# Nanobody design against an archaeal eL8/eL30/eS12/Gadd45 domain

The target is an archaeal ribosomal protein eL8/eL30/eS12/Gadd45 domain-containing protein.

Target sequence: MAKKKDVGEELKVLRQKVQDGKAIVGKERVLKQLKSGTLSKVFLSSNCPEKVKEDIQYYAQLAKIPVIELEQNNVELGLFCKKNYFISVVGSIGE

Starting nanobody (the binder), numbered sequentially along the chain: EVQLVESGGGLVQAGGSLRLSCVASGITVEDSILAWYRQPPGNERDWVATIGGDLIYYADSVKGRFTVSRDNAKNTLYLQMNSLEPEDTATYYCWDVEEYIWGQGTLVTVSS

Predicted complex (target, then binder):
């Protein structure tokens, strides 16, 4: 089970995926990829809406994909992903 | 080693102003995603503002009253707080979003 410092390590993994162009941003795109089985992890902002979180967790469980709940809010996650809009859900591709 | 040191807190009357500072070492403020958070007594910490690159975002509760800025020569992040209200009473923290590093905090008390 992830601890606070383990969450920080997961953020570094996400940073590398963003740099490599292997980050899928947005609820709808991530849900689509969860159903097709191509994601390795899903990351949620700290203020991800409950309904969105429930949907993501349901399909991630079926696909056996880890869901990481970040301490960064959707503003900070958006900036982290180099976007000028807010991001509540990010999926990573590959190993 | 990354360190963030907040200062500038104190006791101020409602309607007053304070400027908080966050001096950074081990990172470059200009190149970092940094945030101000606050923790009111007995409550969870609340997001105040985040700056990254040329973009600055504020919580609705402080928008128009608080301003974030940087002094790159001093490697320092600032929070200018105007029109302070008793509800702004909290310990204010500087946070490096990417490195998951928090400062020690500086206490702001706003009296009515």
């Amino acid at each position: 089970m992830a601890k606070k410092k383990d969450v920080g390590e997961e953020l570094k993994v996400l940073r590398q995926k963003v740099q490599d162009g292997k980050a899928i941003v947005g609820k709808e795109r991530v849900l689509k990829q969860l159903k097709s089985g191509t994601l390795s992890k899903v990351f949620l902002s700290s203020n991800c809406p409950e309904k969105v979180k429930e949907d993501i967790q349901y399909y991630a469980q079926l696909a056996k994909i880890p869901v990481i709940e970040l301490e960064q809010n959707n503003v900070e996650l958006g900036l982290f992903c180099k976007k000028n809009y807010f991001i509540s859900v990010v999926g990573s591709i590959g190993e | 080693e990354v360190q963030l040191v907040e200062s500038g807190g104190g006791l101020v009357q409602a309607g007053g102003s304070l400027r908080l500072s966050c001096v950074a070492s081990g990172i470059t403020v200009e190149d970092s995603i940094l945030a101000w958070y606050r923790q009111p007594p007995g409550n969870e910490r609340d997001w105040v503002a985040t700056i990254g690159g040329d973009l600055i975002y504020y919580a609705d509760s402080v928008k128009g009253r608080f301003t974030v800025s940087r002094d790159n020569a001093k490697n320092t992040l600032y929070l200018q707080m105007n029109s302070l209200e008793p509800e702004d009473t909290a310990t204010y923290y500087c946070w490096d979003v990417e490195e998951y590093i928090w400062g020690q905090g500086t206490l702001v008390t706003v009296s009515s």

Every structure and binding outcome here is a computed prediction rather than a measurement.

## Positions 97 and 57

With V97Y+E99Y, is the binder predicted to become less sticky toward the target?

Result: Yes, much less sticky. In the parent sequence, CDR3 residue Val97 lies against target Gln72 and Glu76, and its backbone hydrogen-bonds to Gln72. Binder Glu99 has no lasting contact. The mutant cannot be placed reliably on the target. Tyrosine may be too bulky for position 97, though the two changes are not separated.

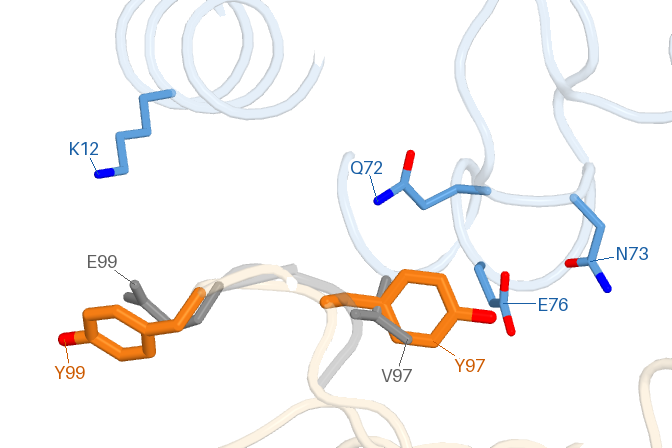
V97Y+E99Y overlaid on the parent's pose near target Gln72 and Glu76, with old side chains gray, new ones orange and target residues blue. Only one of the repeated predictions is pictured each time, with dashes for its possible hydrogen bonds; only those that persist from model to model count as bonds in the text.

Is Y57I+V97M expected to weaken binding?

Result: Yes, severely. The binder's Tyr57, in CDR2, covers a hydrophobic patch formed by target Val75, Leu79 and Phe86. The mutant trades that broad ring for a smaller side chain and puts a long, flexible one at 97. No dependable pose emerges, and either change could be responsible.

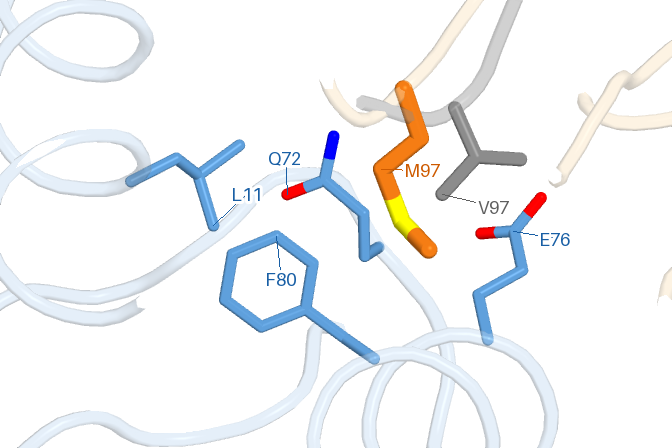
V97M near target Leu11, Gln72, Glu76 and Phe80.

Does V97Y+E98R give the target a stronger predicted partner than the parent sequence?

Result: No, a far weaker one. Binder Glu98 forms a salt bridge with target Arg15 and touches Phe80. Arginine would replace that attraction with like charges, but the uncertain placement of this mutant could equally reflect the tyrosine at 97.

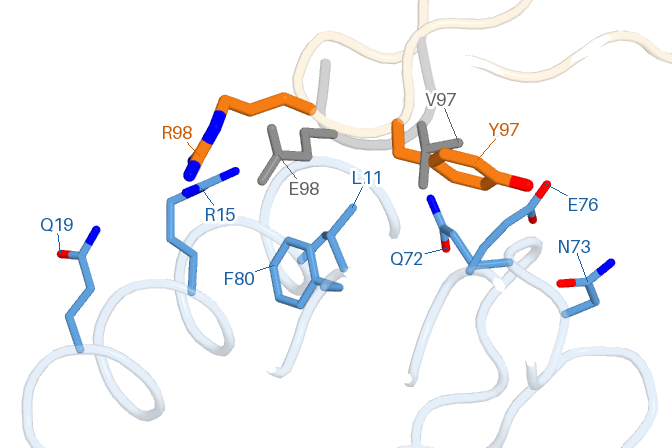
V97Y+E98R overlaid on the parent's pose near target Arg15, Gln72, Glu76 and Phe80.

With Y57L alone, does the modelled binder become less sticky?

Result: Yes, far less, and its position on the target becomes unclear. Leucine is hydrophobic, so that property is evidently not enough here. Spanning target Val75, Leu79 and Phe86 probably takes the reach and flat face of a ring.

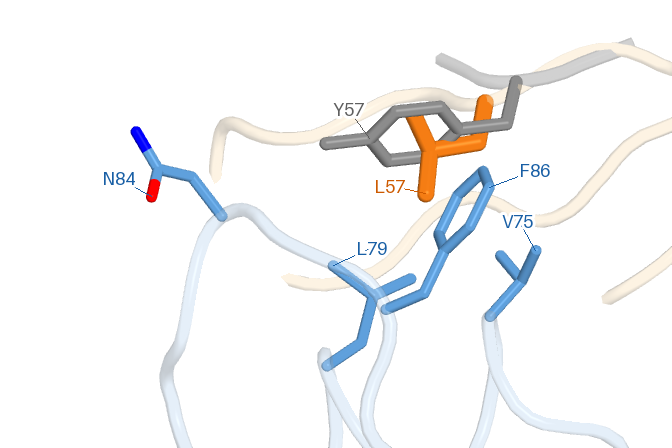
Y57L beside target Val75, Leu79 and Phe86.

## The edges of the interface

Is L55R+Y100H predicted to weaken binding?

Result: No, it strengthens it, and this mutant becomes the parent sequence. In CDR2, Arg55 keeps the contacts leucine made with target Leu79 and Asn84 and adds a hydrogen bond to the backbone of Lys83. Arginine suits such a spot because its hydrocarbon stem can pack while its tip donates hydrogen bonds.

In CDR3, His100 retains tyrosine's hydrogen bond to target Glu71 but loses contact with Lys4. The new backbone bond is a plausible source of the gain, although neither change is tested alone.

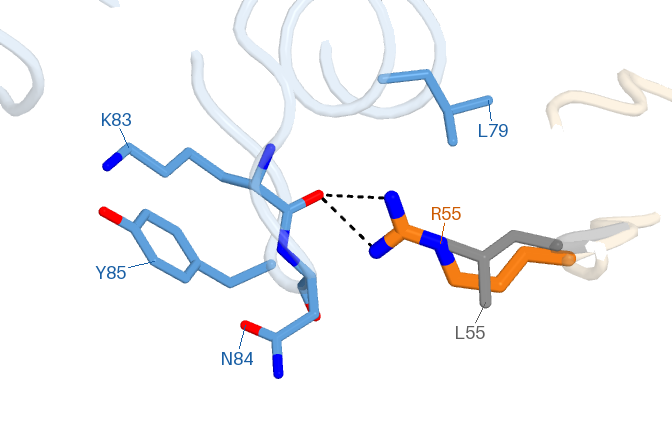
L55R beside target Leu79, Lys83 and Asn84.

Does R55F+Y57F offer the target a stronger partner in the model?

Result: No, a weaker one. Binder Phe57 still covers target Val75, Leu79 and Phe86, and Phe55 still touches Leu79 and Asn84. The hydrogen bond to the target's Lys83 backbone is gone, however, as is the tyrosine hydroxyl. Either loss could matter.

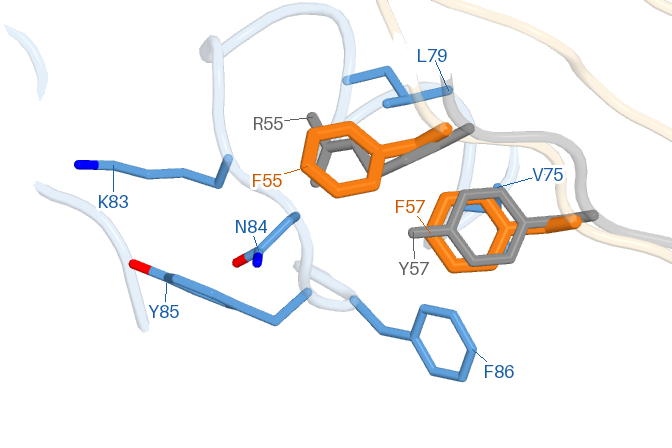
R55F+Y57F near target Val75, Leu79, Lys83, Asn84 and Phe86.

## Around target Val75 and Glu76

With V97S, is the binder expected to become less sticky?

Result: Yes, less sticky. Ser97 preserves the backbone hydrogen bond to target Gln72, which needs no particular side chain, but stops packing against Gln72 and Glu76. A new contact between binder Thr50 and target Val75 does not make up for it. Position 97 seems to need some nonpolar bulk, even beside polar neighbours.

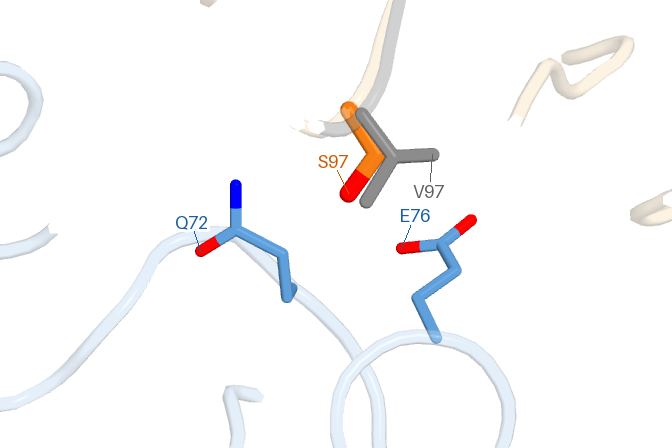
V97S beside target Gln72 and Glu76.

Does Y57V+W95H weaken computed binding?

Result: Yes, greatly. Binder Val57 reaches target Val75 and Phe86 but misses Leu79. In CDR3, Trp95 rests against target Glu71, Gln72 and Glu76, whereas the smaller histidine holds no consistent contact. Two large rings shrink at once, and both may contribute.

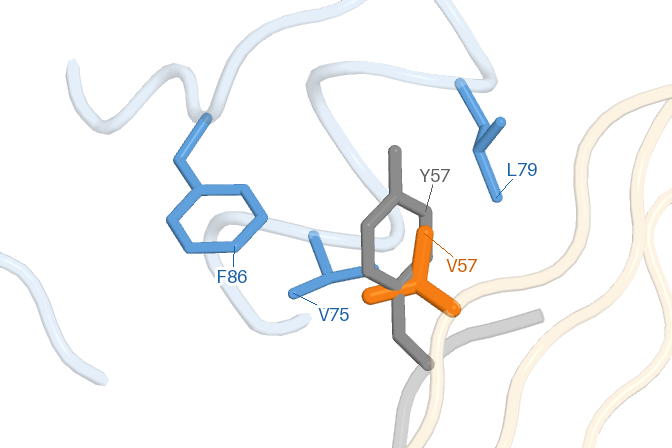
Y57V beside target Val75, Leu79 and Phe86.

Is I33L+Y57T predicted to make a stronger partner than the parent sequence?

Result: No, a much weaker one. In CDR1, Leu33 touches target Leu79 just as isoleucine does. Binder Thr57 keeps only target Val75, leaving Leu79 and Phe86. The contacts point to position 57, though a cost from Leu33 cannot be excluded.

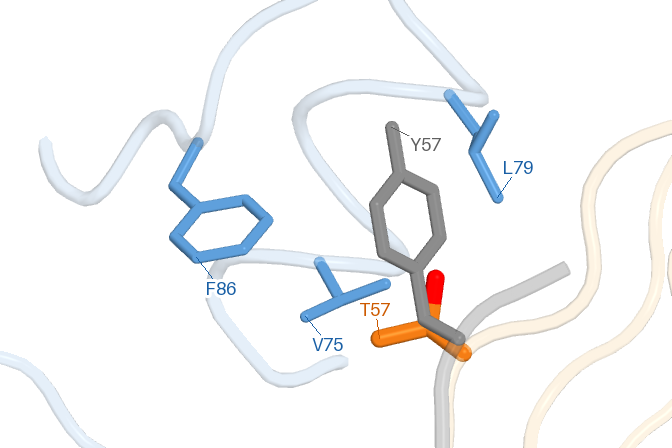
Y57T near target Val75, Leu79 and Phe86.

With T50I, does the binder lose predicted stickiness?

Result: Yes, a great deal. Thr50, in CDR2, hydrogen-bonds to target Glu76. Isoleucine touches Glu76 and Val75 but has no hydroxyl to offer. Binder Trp95 picks up a hydrogen bond to Glu76 while giving up its packing on that residue and Gln72. A small polar side chain probably suits this enclosed carboxylate better, and leaves the tryptophan undisturbed.

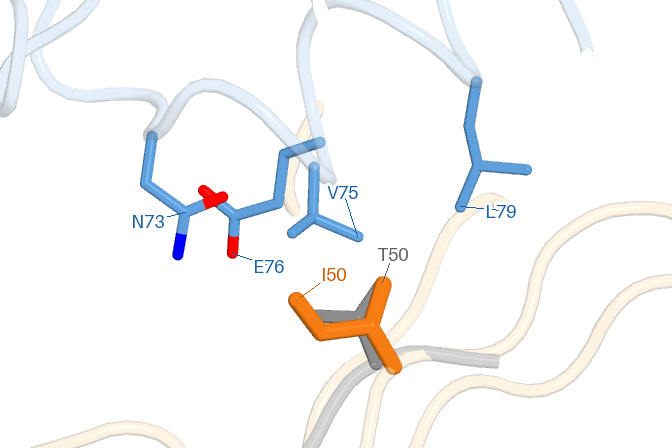
T50I beside target Val75 and Glu76.

Is V97I expected to weaken binding?

Result: No, it strengthens it, and the change joins the parent sequence. Ile97 keeps valine's backbone bond and its contacts with target Gln72 and Glu76, and now also reaches Phe80. Binder Trp95 loses its packing on Glu76. One extra carbon on the same branched shape appears to fill the space more fully.

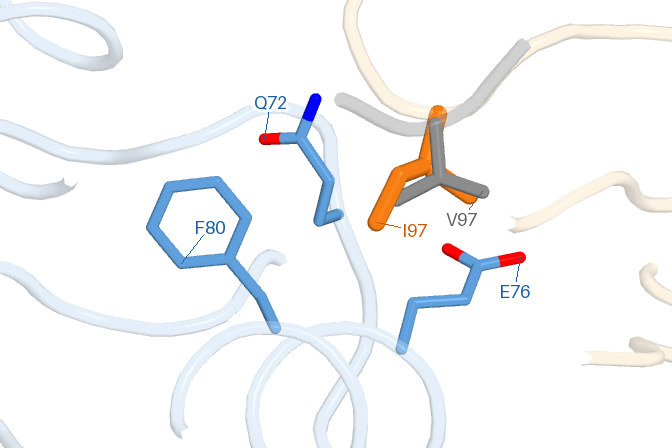
V97I beside target Gln72, Glu76 and Phe80.

Does R55P+I97A give the target a stronger modelled partner?

Result: No, a far weaker one, with no trustworthy pose. Proline at binder position 55 cannot donate arginine's hydrogen bond to target Lys83 and may distort CDR2. Alanine removes most of the side chain at 97. Their separate effects are unknown.

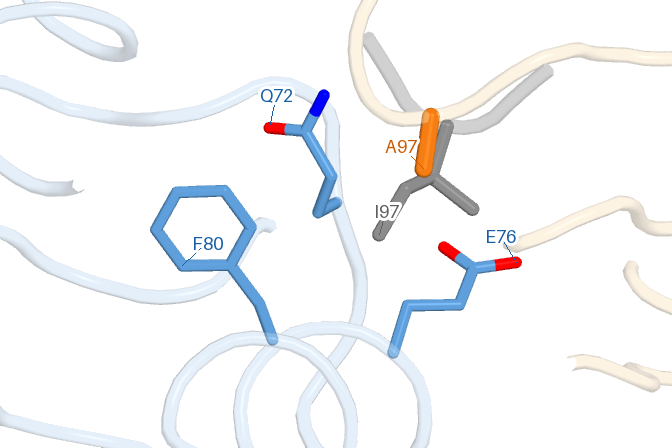
I97A overlaid on the parent's pose near target Gln72, Glu76 and Phe80.

## The patch around target Leu79

With G52Y+I101E, is the binder predicted to become less sticky?

Result: No, it becomes stickier, and both changes are carried forward. Gly52, in CDR2, only grazes target Leu79, while tyrosine lays a side chain against it. Binder Thr50 loses its own contact with Leu79.

Position 101 in CDR3 makes no lasting contact before or after, yet neighbouring His100 now touches target Lys4 and hydrogen-bonds to its backbone. The gain could come from covering Leu79, from a subtle shift in CDR3, or from both.

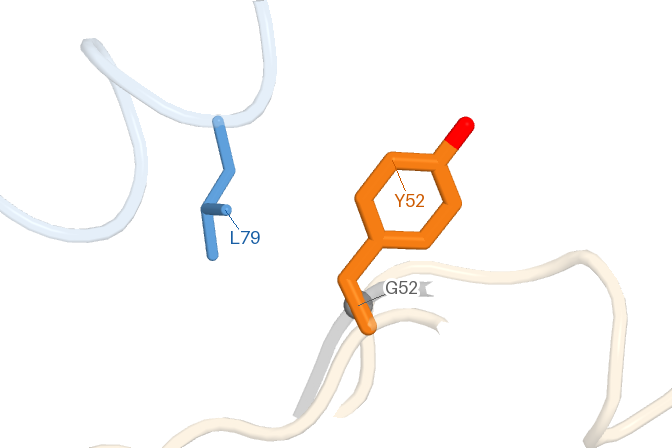
G52Y beside target Leu79.

Does Y57L weaken predicted binding in this updated parent sequence?

Result: Yes, again severely, and the mutant has no reliable placement. The changes adopted so far apparently cannot make up for losing the ring that covers target Val75, Leu79 and Phe86.

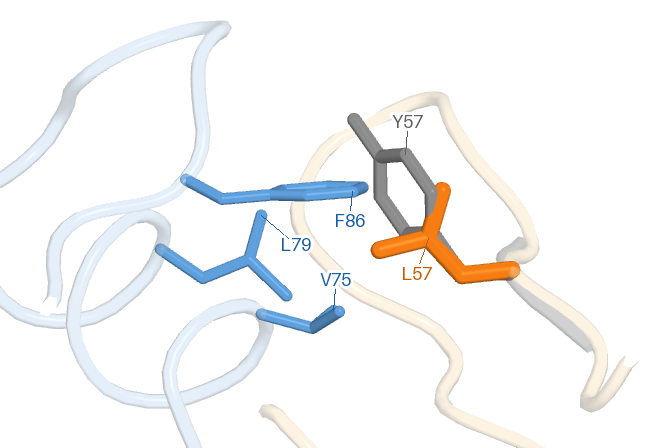
Y57L overlaid on the parent's pose near target Val75, Leu79 and Phe86.

Is Y52F+Y57P expected to make a stronger partner for the target?

Result: No, a much weaker one, whose pose is uncertain. Binder Phe52 retains a ring that could meet target Leu79, while proline at 57 removes a ring and constrains the backbone. Given the other mutants at 57, proline is the likelier cause, so little can be concluded about Phe52.

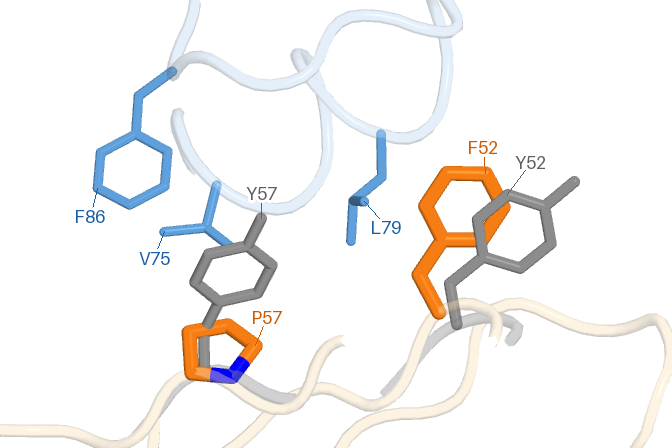
Y52F+Y57P overlaid on the parent's pose near target Val75, Leu79 and Phe86.

With A35S+R55T, does the modelled binder become less sticky?

Result: No, it is about equally sticky, and the parent sequence stays. In CDR1, Ala35 only brushes target Glu76, whereas serine hydrogen-bonds to it. Binder Thr50 loses its bond and packing there, so Glu76 in effect swaps partners. Binder Thr55 scarcely reaches target Leu79 and lacks the bond to Lys83. Gains and losses may cancel, or Arg55 may matter less than its contacts suggest.

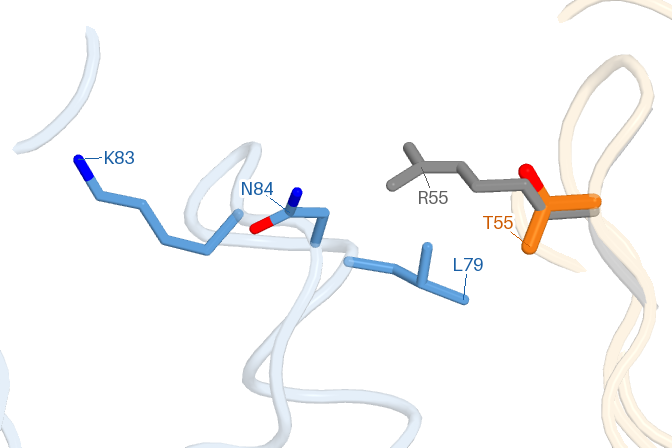
R55T near target Leu79, Lys83 and Asn84.

Is I33V+Y57D predicted to weaken binding?

Result: Yes, greatly, and no convincing pose is found. Binder Ile33 by now touches target Leu79 and Phe80, and valine shortens its reach. Aspartate at 57 would set a charge against the hydrophobic patch, probably the greater cost, though the changes are not separated.

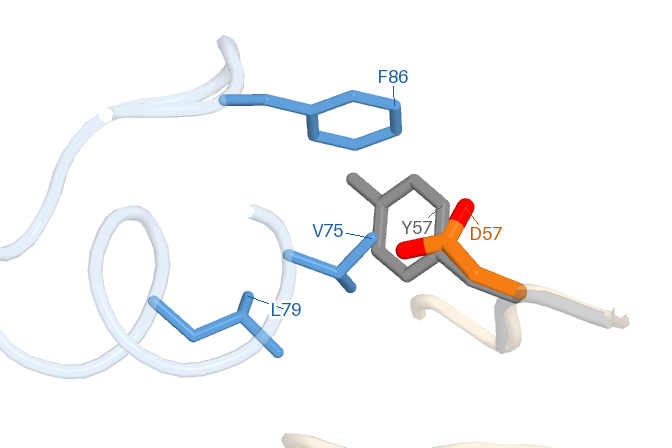
Y57D near target Val75, Leu79 and Phe86.

## What this target wants from a binder

The best design carries G52Y+L55R+V97I+Y100H+I101E. It is predicted to bind far better than the starting nanobody, and its interface is modelled with confidence.

Final sequence: EVQLVESGGGLVQAGGSLRLSCVASGITVEDSILAWYRQPPGNERDWVATIYGDRIYYADSVKGRFTVSRDNAKNTLYLQMNSLEPEDTATYYCWDIEEHEWGQGTLVTVSS

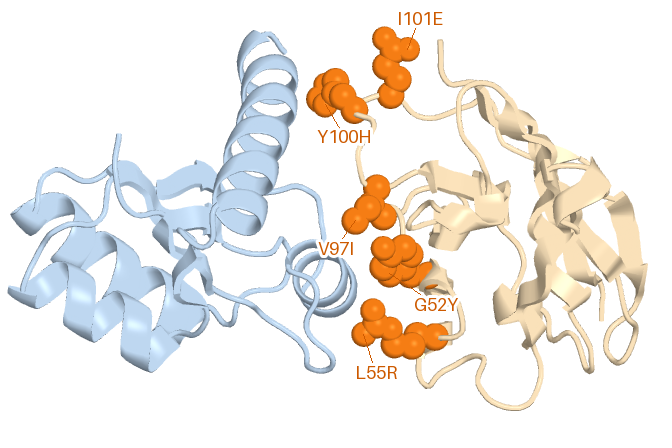
The final complex, with the target pale blue, the binder pale orange and side chains that differ from the start as orange spheres.

The predictions favor broad coverage of target Val75, Leu79 and Phe86. Binder Tyr57 spans all three, supported by framework Trp47 on Val75 and by Ile33, Tyr52 and Arg55 on Leu79. Every mutant without an aromatic ring at 57 fares far worse. Arg55 also bonds to the target's Lys83 backbone, but is not shown to be essential.

Target Glu76 appears to want hydrogen-bond donors, supplied by the binder's framework Tyr37 and by Thr50. Beside target Gln72, the models favor a branched hydrophobic residue at binder position 97, with isoleucine ahead of valine and valine ahead of serine, although isoleucine's contact with Phe80 does not persist in the final model. Binder Trp95 packs on target Glu71 and Gln72, Glu98 pairs with Arg15, and His100 meets Lys4 and Lys5. Changes at these three binder positions are only tested alongside others.

The predictions argue most clearly against removing the ring at binder position 57, replacing Thr50 with a larger nonpolar residue, or shrinking position 97. With less certainty, they also disfavor tyrosine or methionine at 97, a smaller ring at 95, a positive charge at 98 and proline at 55 or 57.